The target is a flavin reductase from Rhodospirillales, shown as a sequence that may be one domain of the protein. The binder is a helical minibinder of 89 residues.

Target sequence: MTSTPPLDPRAFRSALGCFATGIAVITTLAPDGAPVGVTVNSFSSVSLDPPLVQFCLGRTAASFAAFSAAPSFVVNILAADQEELSGRFSRRDLDDRWSGVAVEPSASGVPVLSGCLARLECDREHLLDGGDHVIVLGRVRRLASREDGAPLLYFRGGYAQIA

Starting binder sequence: SEELKEIIEERLEFFKEYIEISKEQGESFETLKKKIRKMLKYLKRKYGGKFDEEIKERIREFFRELLKRVGFSEEDIEELMKKLEEVLR

A model of the two together, with the target as the first chain:
């Protein structure tokens, strides 16, 4: 009996890239009140009843301790005109990340990014092992979405738009 | 009040997890000290003058235990606890 050959990482990423996604910035607060945010394309729904959603967070991410410990977070689903926000919250080394970012308060005090297509205010339900990531499960307590606007999309490693 | 005590307990548990995970990620003691100092500033800004003696003693006990668990030197523990007393004043 032989072991299965290792999966080619480039082929894996290429196959995953065929699955077009939206883009979200997940936001929370550190215990000292400092805002924290991270761009993901791993957001998805999980359950309608109870209302559960999830995102994946790398174990080496600078935001890992904050999201792993925080009791609340907000999912900010980005609109087509928010590519700059997506870039801003995907960079590890940005010194002025929050400078000039328009925010609104949420019920928990976690900042909501203004102008997003939708916002989901969540309590953290579970952290689940996902290998080099954790899966962050959230229970949606409040939400709002715009009636207008188009989503920011991600496809094959690049931004895209609805035609 | 009992409501404030609950709020403080939840905040302290959040901070404990935050620091422990930060240490597991390999953050230096100097960086952890900065995070502790930021937390002390937050407590003063948000709750300064609002703590009764029971809550103050709970906070003292919490920080002393956390600092020992993280492995700070006795000198650093004394320094940080002195700053905490300024917050609790």
């Amino acid at each position: 009996m032989t072991s299965t050959p290792p999966l080619d990482p480039r082929a894996f990423r290429s196959a995953l890239g065929c699955f077009a996604t939206g883009i979200a910035v997940i936001t929370t607060l550190a215990p000292d009140g400092a805002p924290v945010g991270v761009t993901v394309n791993s957001f998805s729904s999980v359950s309608l009843d109870p209302p559960l959603v999830q995102f994946c967070l790398g174990r080496t991410a600078a935001s890992f301790a904050a999201f792993s410990a925080a009791p609340s977070f907000v999912v900010n689903i980005l609109a087509a005109d928010q590519e700059e926000l997506s870039g801003r919250f995907s960079r590890r080394d940005l010194d002025d990340r929050w400078s000039g970012v328009a925010v609104e308060p949420s019920a928990s005090g976690v900042p909501v990014l203004s102008g997003c297509l939708a916002r989901l205010e969540c309590d953290r339900e579970h952290l689940l092992d996902g290998g080099d990531h954790v899966i962050v499960l959230g229970r949606v307590r409040r939400l709002a979405s715009r009636e207008d606007g188009a989503p920011l999309l991600y496809f094959r490693g690049g931004y895209a738009q609805i035609a | 009040s009992e409501e404030l005590k609950e709020i403080i307990e939840e905040r302290l548990e959040f901070f404990k997890e935050y620091i422990e995970i930060s240490k597991e990620q390999g953050e230096s003691f100097e960086t952890l000290k900065k995070k502790i100092r930021k937390m002390l500033k937050y407590l003063k800004r948000k709750y300064g003058g609002k703590f009764d003696e029971e809550i103050k003693e709970r906070i003292r006990e919490f920080f002393r235990e956390l600092l020992k668990r993280v492995g700070f030197s006795e000198e650093d523990i004394e320094e940080l606890m002195k700053k905490l007393e300024e917050v609790l004043r």

The site on the target has two main parts: L29 to G33, where a loop containing P31 and D32 connects two strands, and R59 to P71, which includes a short helical stretch rich in alanine. Target R124 lies on a nearby strand. All structures and binding effects described here are inferred by computation, and none is measured.

In the starting design, binder helix 1 faces both parts through R11, F14, F15, E17, Y18, I21 and Q25. Helix 2 meets the P31 loop through K38, M39 and Y42. Each variant is built on and compared with the reference, the best design up to that point.

## Variant 1: F14W/F29M

Carrying F14W/F29M, the modelled complex appears more stable than the starting one. Binder F14 lies against target A30, P31, A69, A70 and P71. Tryptophan keeps these contacts and reaches target L29, while binder Y18 gains contact with target A30. Binder position 29 has no consistent contact as either residue. The larger ring plausibly covers this nonpolar patch better, although neither change is tested alone. Both are carried into the new reference.

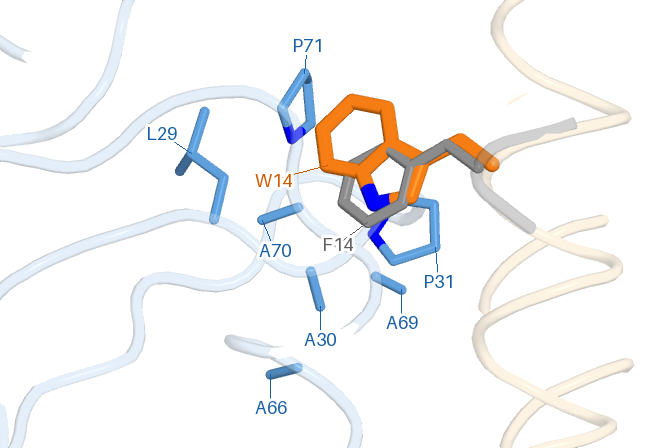
Binder F14W is shown with target L29, A30, P31, A66 and A69 to P71, with the old side chain gray, the new one orange and target residues blue. Here and below, any dashes link polar atoms that lie close in one sampled model; some don't hold up in repeat predictions, and the text doesn't count them.

## Variant 2: E17D/K38I

For E17D/K38I, the predicted binding verdict is strongly unfavorable. In the reference, binder E17 rests on target A69 and binder K38 on target D32. The variant cannot be placed on the target with confidence, so its contacts are unknown. Isoleucine removes a positive charge beside an acidic residue, but this pair cannot show which change matters.

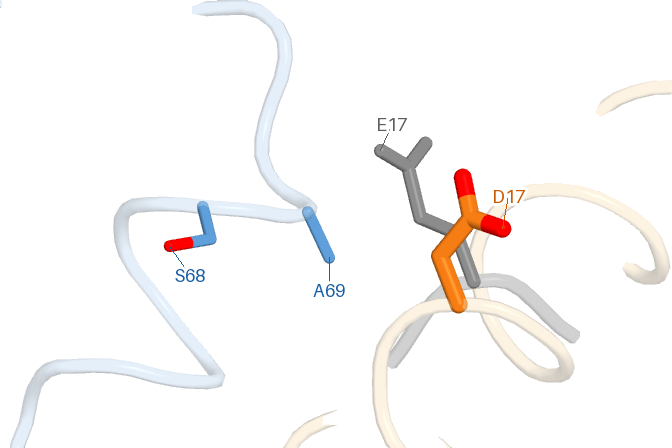
Binder E17D is shown with target S68 and A69.

## Variant 3: E17S

With E17S, predicted binding is essentially unaffected. Serine only grazes target A69, and binder Q25 gains a hydrogen bond to the backbone of target A61. Neither the length nor the charge of glutamate seems essential here. The reference keeps E17.

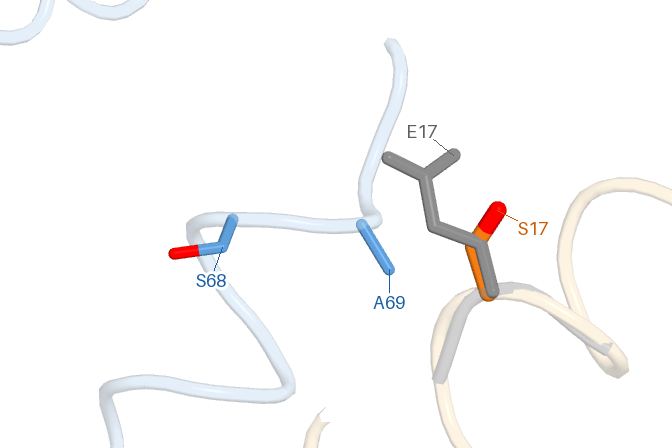
Binder E17S is shown with target S68 and A69.

## Variant 4: F15D/R45K

The complex carrying F15D/R45K is predicted to be less stable than the reference. Binder F15 packs against target P31, which aspartate hardly reaches, and binder position 45 loses its marginal contact with target D32. A salt bridge appears between binder E17 and target R124 but does not rescue the variant. Losing an aromatic ring against proline is a plausible cost, though R45K may contribute.

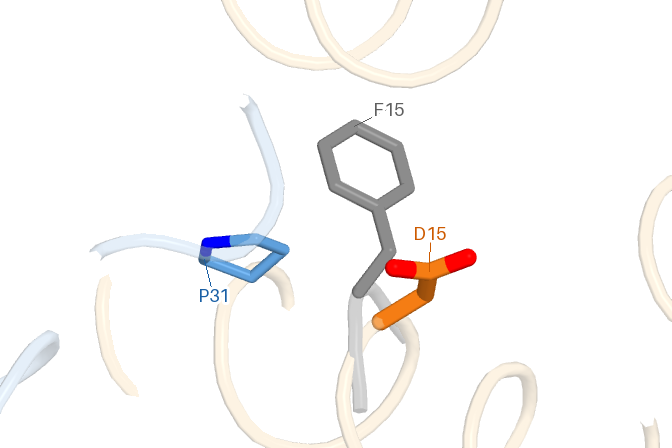
Binder F15D is shown with target P31.

## Variant 5: Y18W

The computed verdict on Y18W is strongly unfavorable. Binder Y18 sits between the two parts of the site, touching target A30, P31, A65 and A66. Tryptophan retains these contacts and adds target D32, so lost contacts cannot explain the result. The bulkier ring may fit this space poorly.

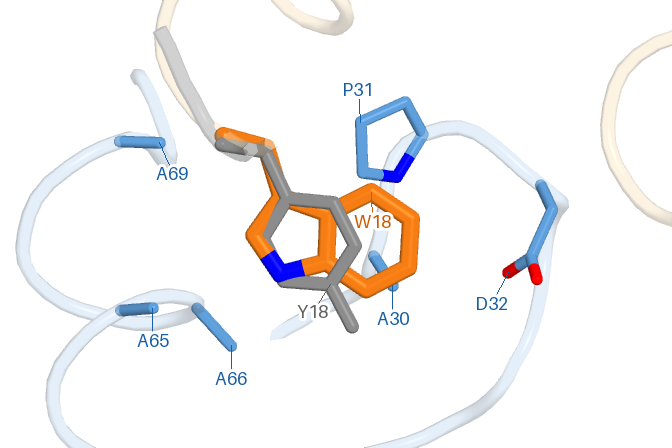
Binder Y18W is shown with target A30, P31, D32, A65, A66 and A69.

## Variant 6: Q25M/Y42E

Predicted binding suffers with Q25M/Y42E. Methionine keeps the contact of binder Q25 with target F64 and adds A65. At binder position 42, glutamate touches target D32 but loses the contact tyrosine makes with G33. Binder M39 gains contact with D32, while binder R11 stops packing against target P31. Repulsion between E42 and D32 is a possible cause, but the two changes are not separated.

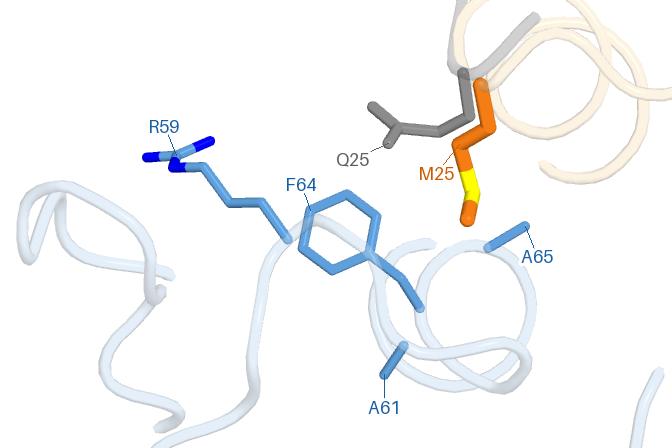
Binder Q25M is shown with target R59, A61, F64 and A65.

## Variant 7: E17D

Carrying E17D alone, the modelled complex appears far less stable than the reference, so this change could account for much of the loss in variant 2. Aspartate barely reaches target A69, but the same is true of the tolerated serine, so contacts do not explain the difference. A carboxylate held close to the backbone may disturb the helix or sit poorly beside the nonpolar surface.

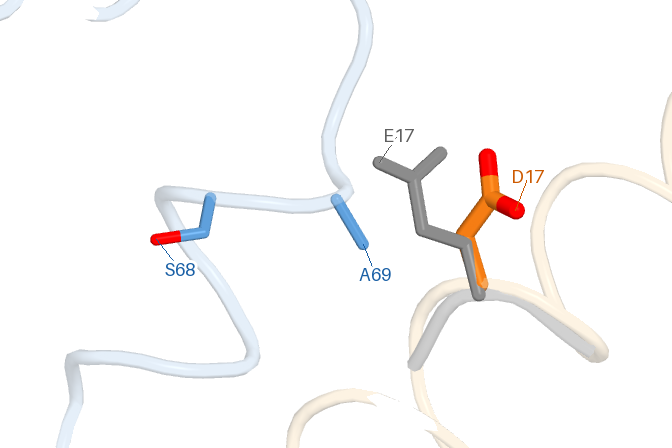
Binder E17D is shown with target S68 and A69.

## Variant 8: F15W

For F15W, the predicted verdict is unfavorable. Tryptophan still lies against target P31 and adds a hydrogen bond to its backbone, but binder R11 no longer packs on that proline. The larger ring may crowd its neighbor one helical turn away, offsetting the new bond.

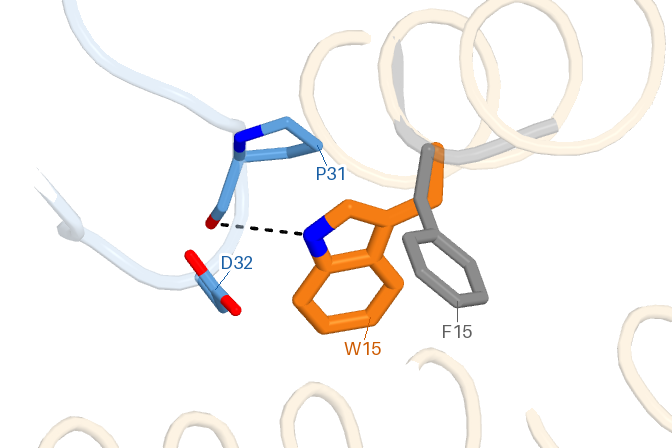
Binder F15W is shown with target P31 and D32.

## Variant 9: Y42R

With Y42R, computed binding weakens. Arginine touches target D32 and G33 as tyrosine does, but forms no salt bridge with D32, and binder R11 again loses its packing against target P31. A flat ring may suit this loop better than a flexible chain, even one of complementary charge.

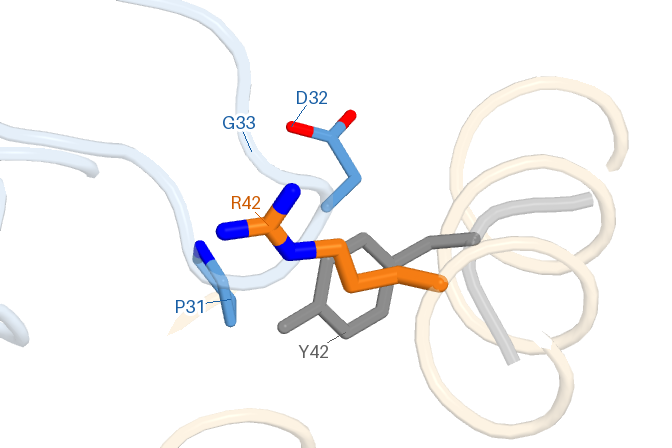
Binder Y42R is shown with target P31, D32 and G33.

## Variant 10: Y18L

The Y18L complex is predicted to be less stable than the reference. Leucine keeps target P31, A65 and A66 but loses A30, while binder M39 gains contact with target D32. Taken with Y18W, this suggests that the position needs the size and shape of tyrosine as well as a nonpolar surface.

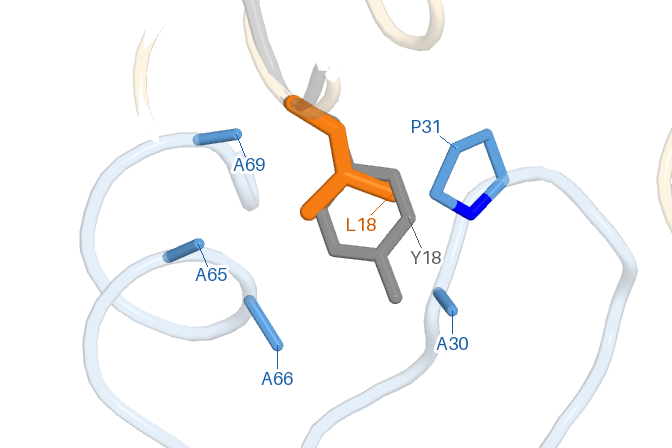
Binder Y18L is shown with target A30, P31, A65, A66 and A69.

## Variant 11: Y18K

The modelled verdict on Y18K is strongly unfavorable. No reliable binding pose emerges, so the new contacts cannot be read. Lysine would put a charge among the target alanines and proline that tyrosine covers, which is likely to be costly.

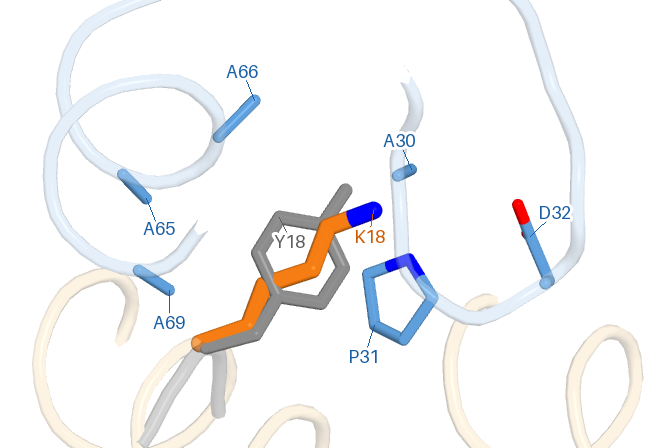
Binder Y18K, overlaid on the earlier design's pose, is shown with target A30, P31, D32, A65, A66 and A69.

## Variant 12: K35A

With K35A, predicted binding improves. Neither lysine nor alanine at this helix 2 position has a consistent target contact, and the only interface difference is that binder Y18 loses contact with target A30. The contacts do not explain the gain. Alanine favors helices and may steady the binder's fold. K35A joins F14W/F29M in the reference.

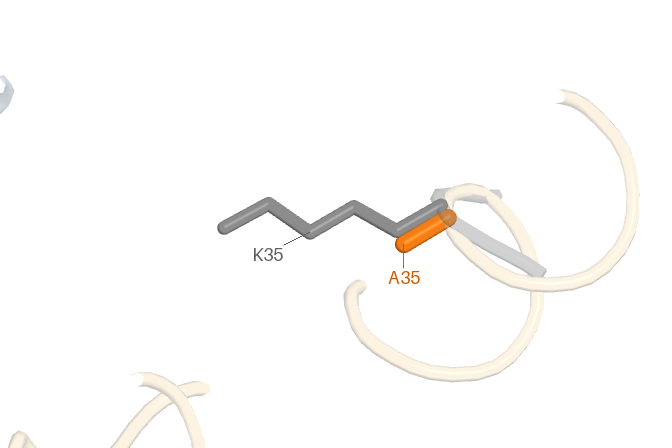
Binder K35A is shown with no target residue close enough to draw.

## Variant 13: Y42F

Carrying Y42F, the modelled complex appears about as stable as the reference. Phenylalanine stays against target D32 but loses G33. The tyrosine hydroxyl therefore seems dispensable when the ring remains. The reference keeps Y42.

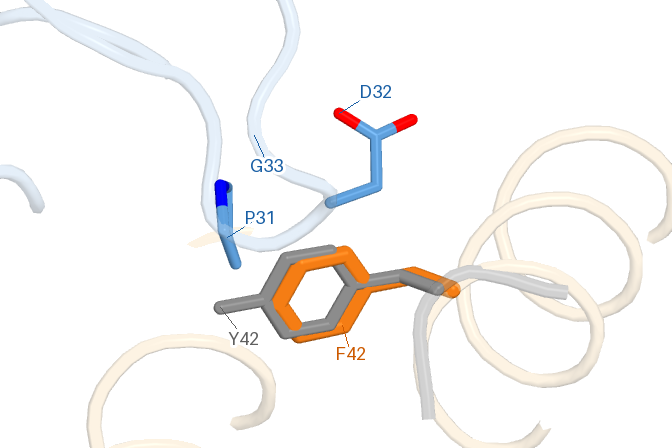
Binder Y42F is shown with target P31, D32 and G33.

## Variant 14: K38L/Y42I

For K38L/Y42I, the computed verdict is strongly unfavorable. Both new side chains touch target D32, but binder position 42 loses target G33, and binder R11 loses its hydrogen bond to the target P31 backbone. Binder Y18 regains target A30. Two aliphatic groups may be poor neighbors for the D32 carboxylate, although their separate effects are unknown.

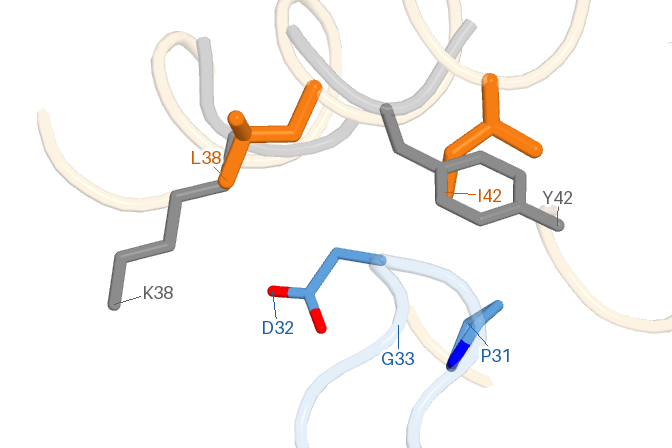
Binder K38L/Y42I is shown with target P31, D32 and G33.

## Variant 15: Y42F/V87A

Predicted binding is essentially unchanged by Y42F/V87A. Here binder F42 touches both target D32 and G33, as tyrosine does, while binder position 87 in helix 4 has no consistent contact before or after. The result again suggests that either ring serves at position 42. Neither change is retained.

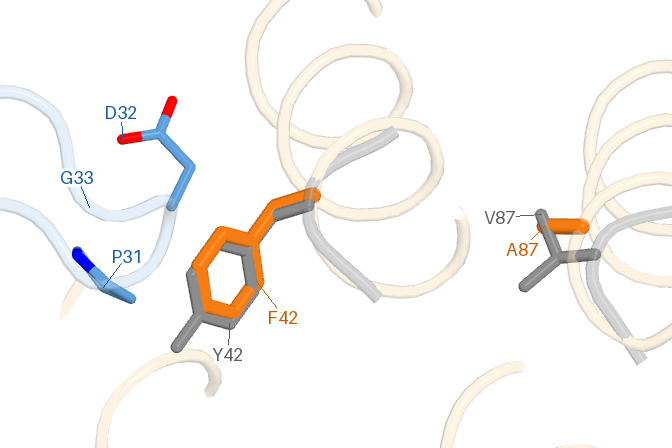
Binder Y42F/V87A is shown with target P31, D32 and G33.

## Variant 16: I21V/Y42Q

The complex with I21V/Y42Q is predicted to be far less stable than the reference. Binder I21 touches target F64, A65 and S68, and the shorter valine loses S68. Glutamine at binder position 42 still touches target D32 and hydrogen bonds to its backbone, but loses G33. Binder R11 loses its hydrogen bond to target P31, while binder Y18 regains target A30. Reduced packing at either changed position could be responsible.

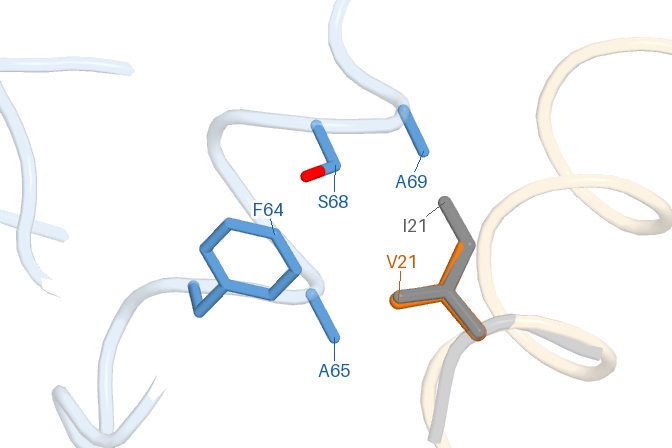
Binder I21V is shown with target F64, A65, S68 and A69.

## Variant 17: D52S

The predicted verdict on D52S is neutral. This binder loop position makes no consistent target contact as aspartate or serine, so its charge seems to matter little. The reference keeps D52.

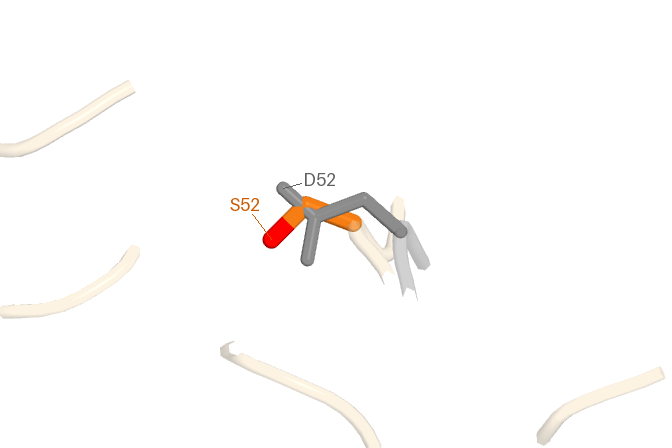
Binder D52S is shown with no target residue close enough to draw.

## Variant 18: V87A

With V87A alone, computed binding is essentially unaffected. Neither side chain has a consistent contact with the target, and the result agrees with variant 15. The reference keeps V87.

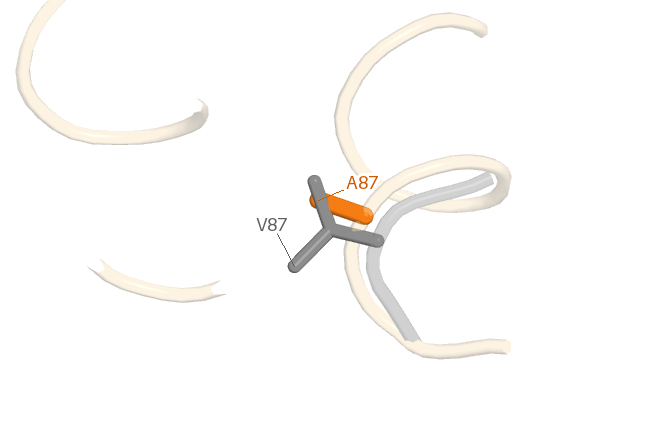
Binder V87A is shown with no target residue close enough to draw.

## Final design and target preferences

The best design is variant 12, which carries F14W/F29M/K35A. It has a confidently modelled interface and is predicted to bind far better than the starting design.

Final binder sequence: SEELKEIIEERLEWFKEYIEISKEQGESMETLKKAIRKMLKYLKRKYGGKFDEEIKERIREFFRELLKRVGFSEEDIEELMKKLEEVLR

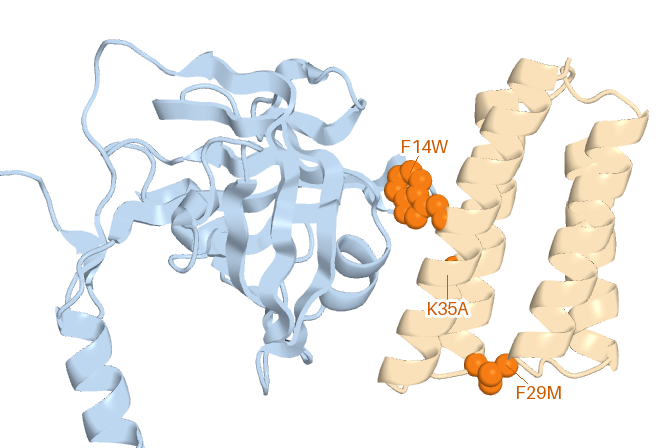
The final complex is shown with the target pale blue, the binder pale orange and the side chains that differ from the start as orange spheres.

The predictions favor aromatic side chains of well-matched size around target P31 and the neighboring alanines. Binder W14, introduced together with M29, spans target L29 to P31 and A69 to P71. Position 15 does best with phenylalanine against P31, and position 18 with tyrosine between P31 and A65/A66. Position 42 accepts tyrosine or phenylalanine against target D32, whereas every variant without a ring there fares worse, though most carry a second change.

Around these rings, the favored design keeps binder R11 and Q25 hydrogen bonded to the target backbone at P31 and R59, I21 against target F64, A65 and S68, and K38 and M39 against D32. Position 17 tolerates glutamate or serine, and alanine is preferred to lysine at position 35, outside the direct interface.

The predictions argue against aspartate at binder position 17, tryptophan at 15 or 18, leucine or lysine at 18, and arginine at 42. Several weaker variants gain a hydrogen bond or salt bridge, but the models favor keeping the close nonpolar fit and the hold of binder R11 on target P31.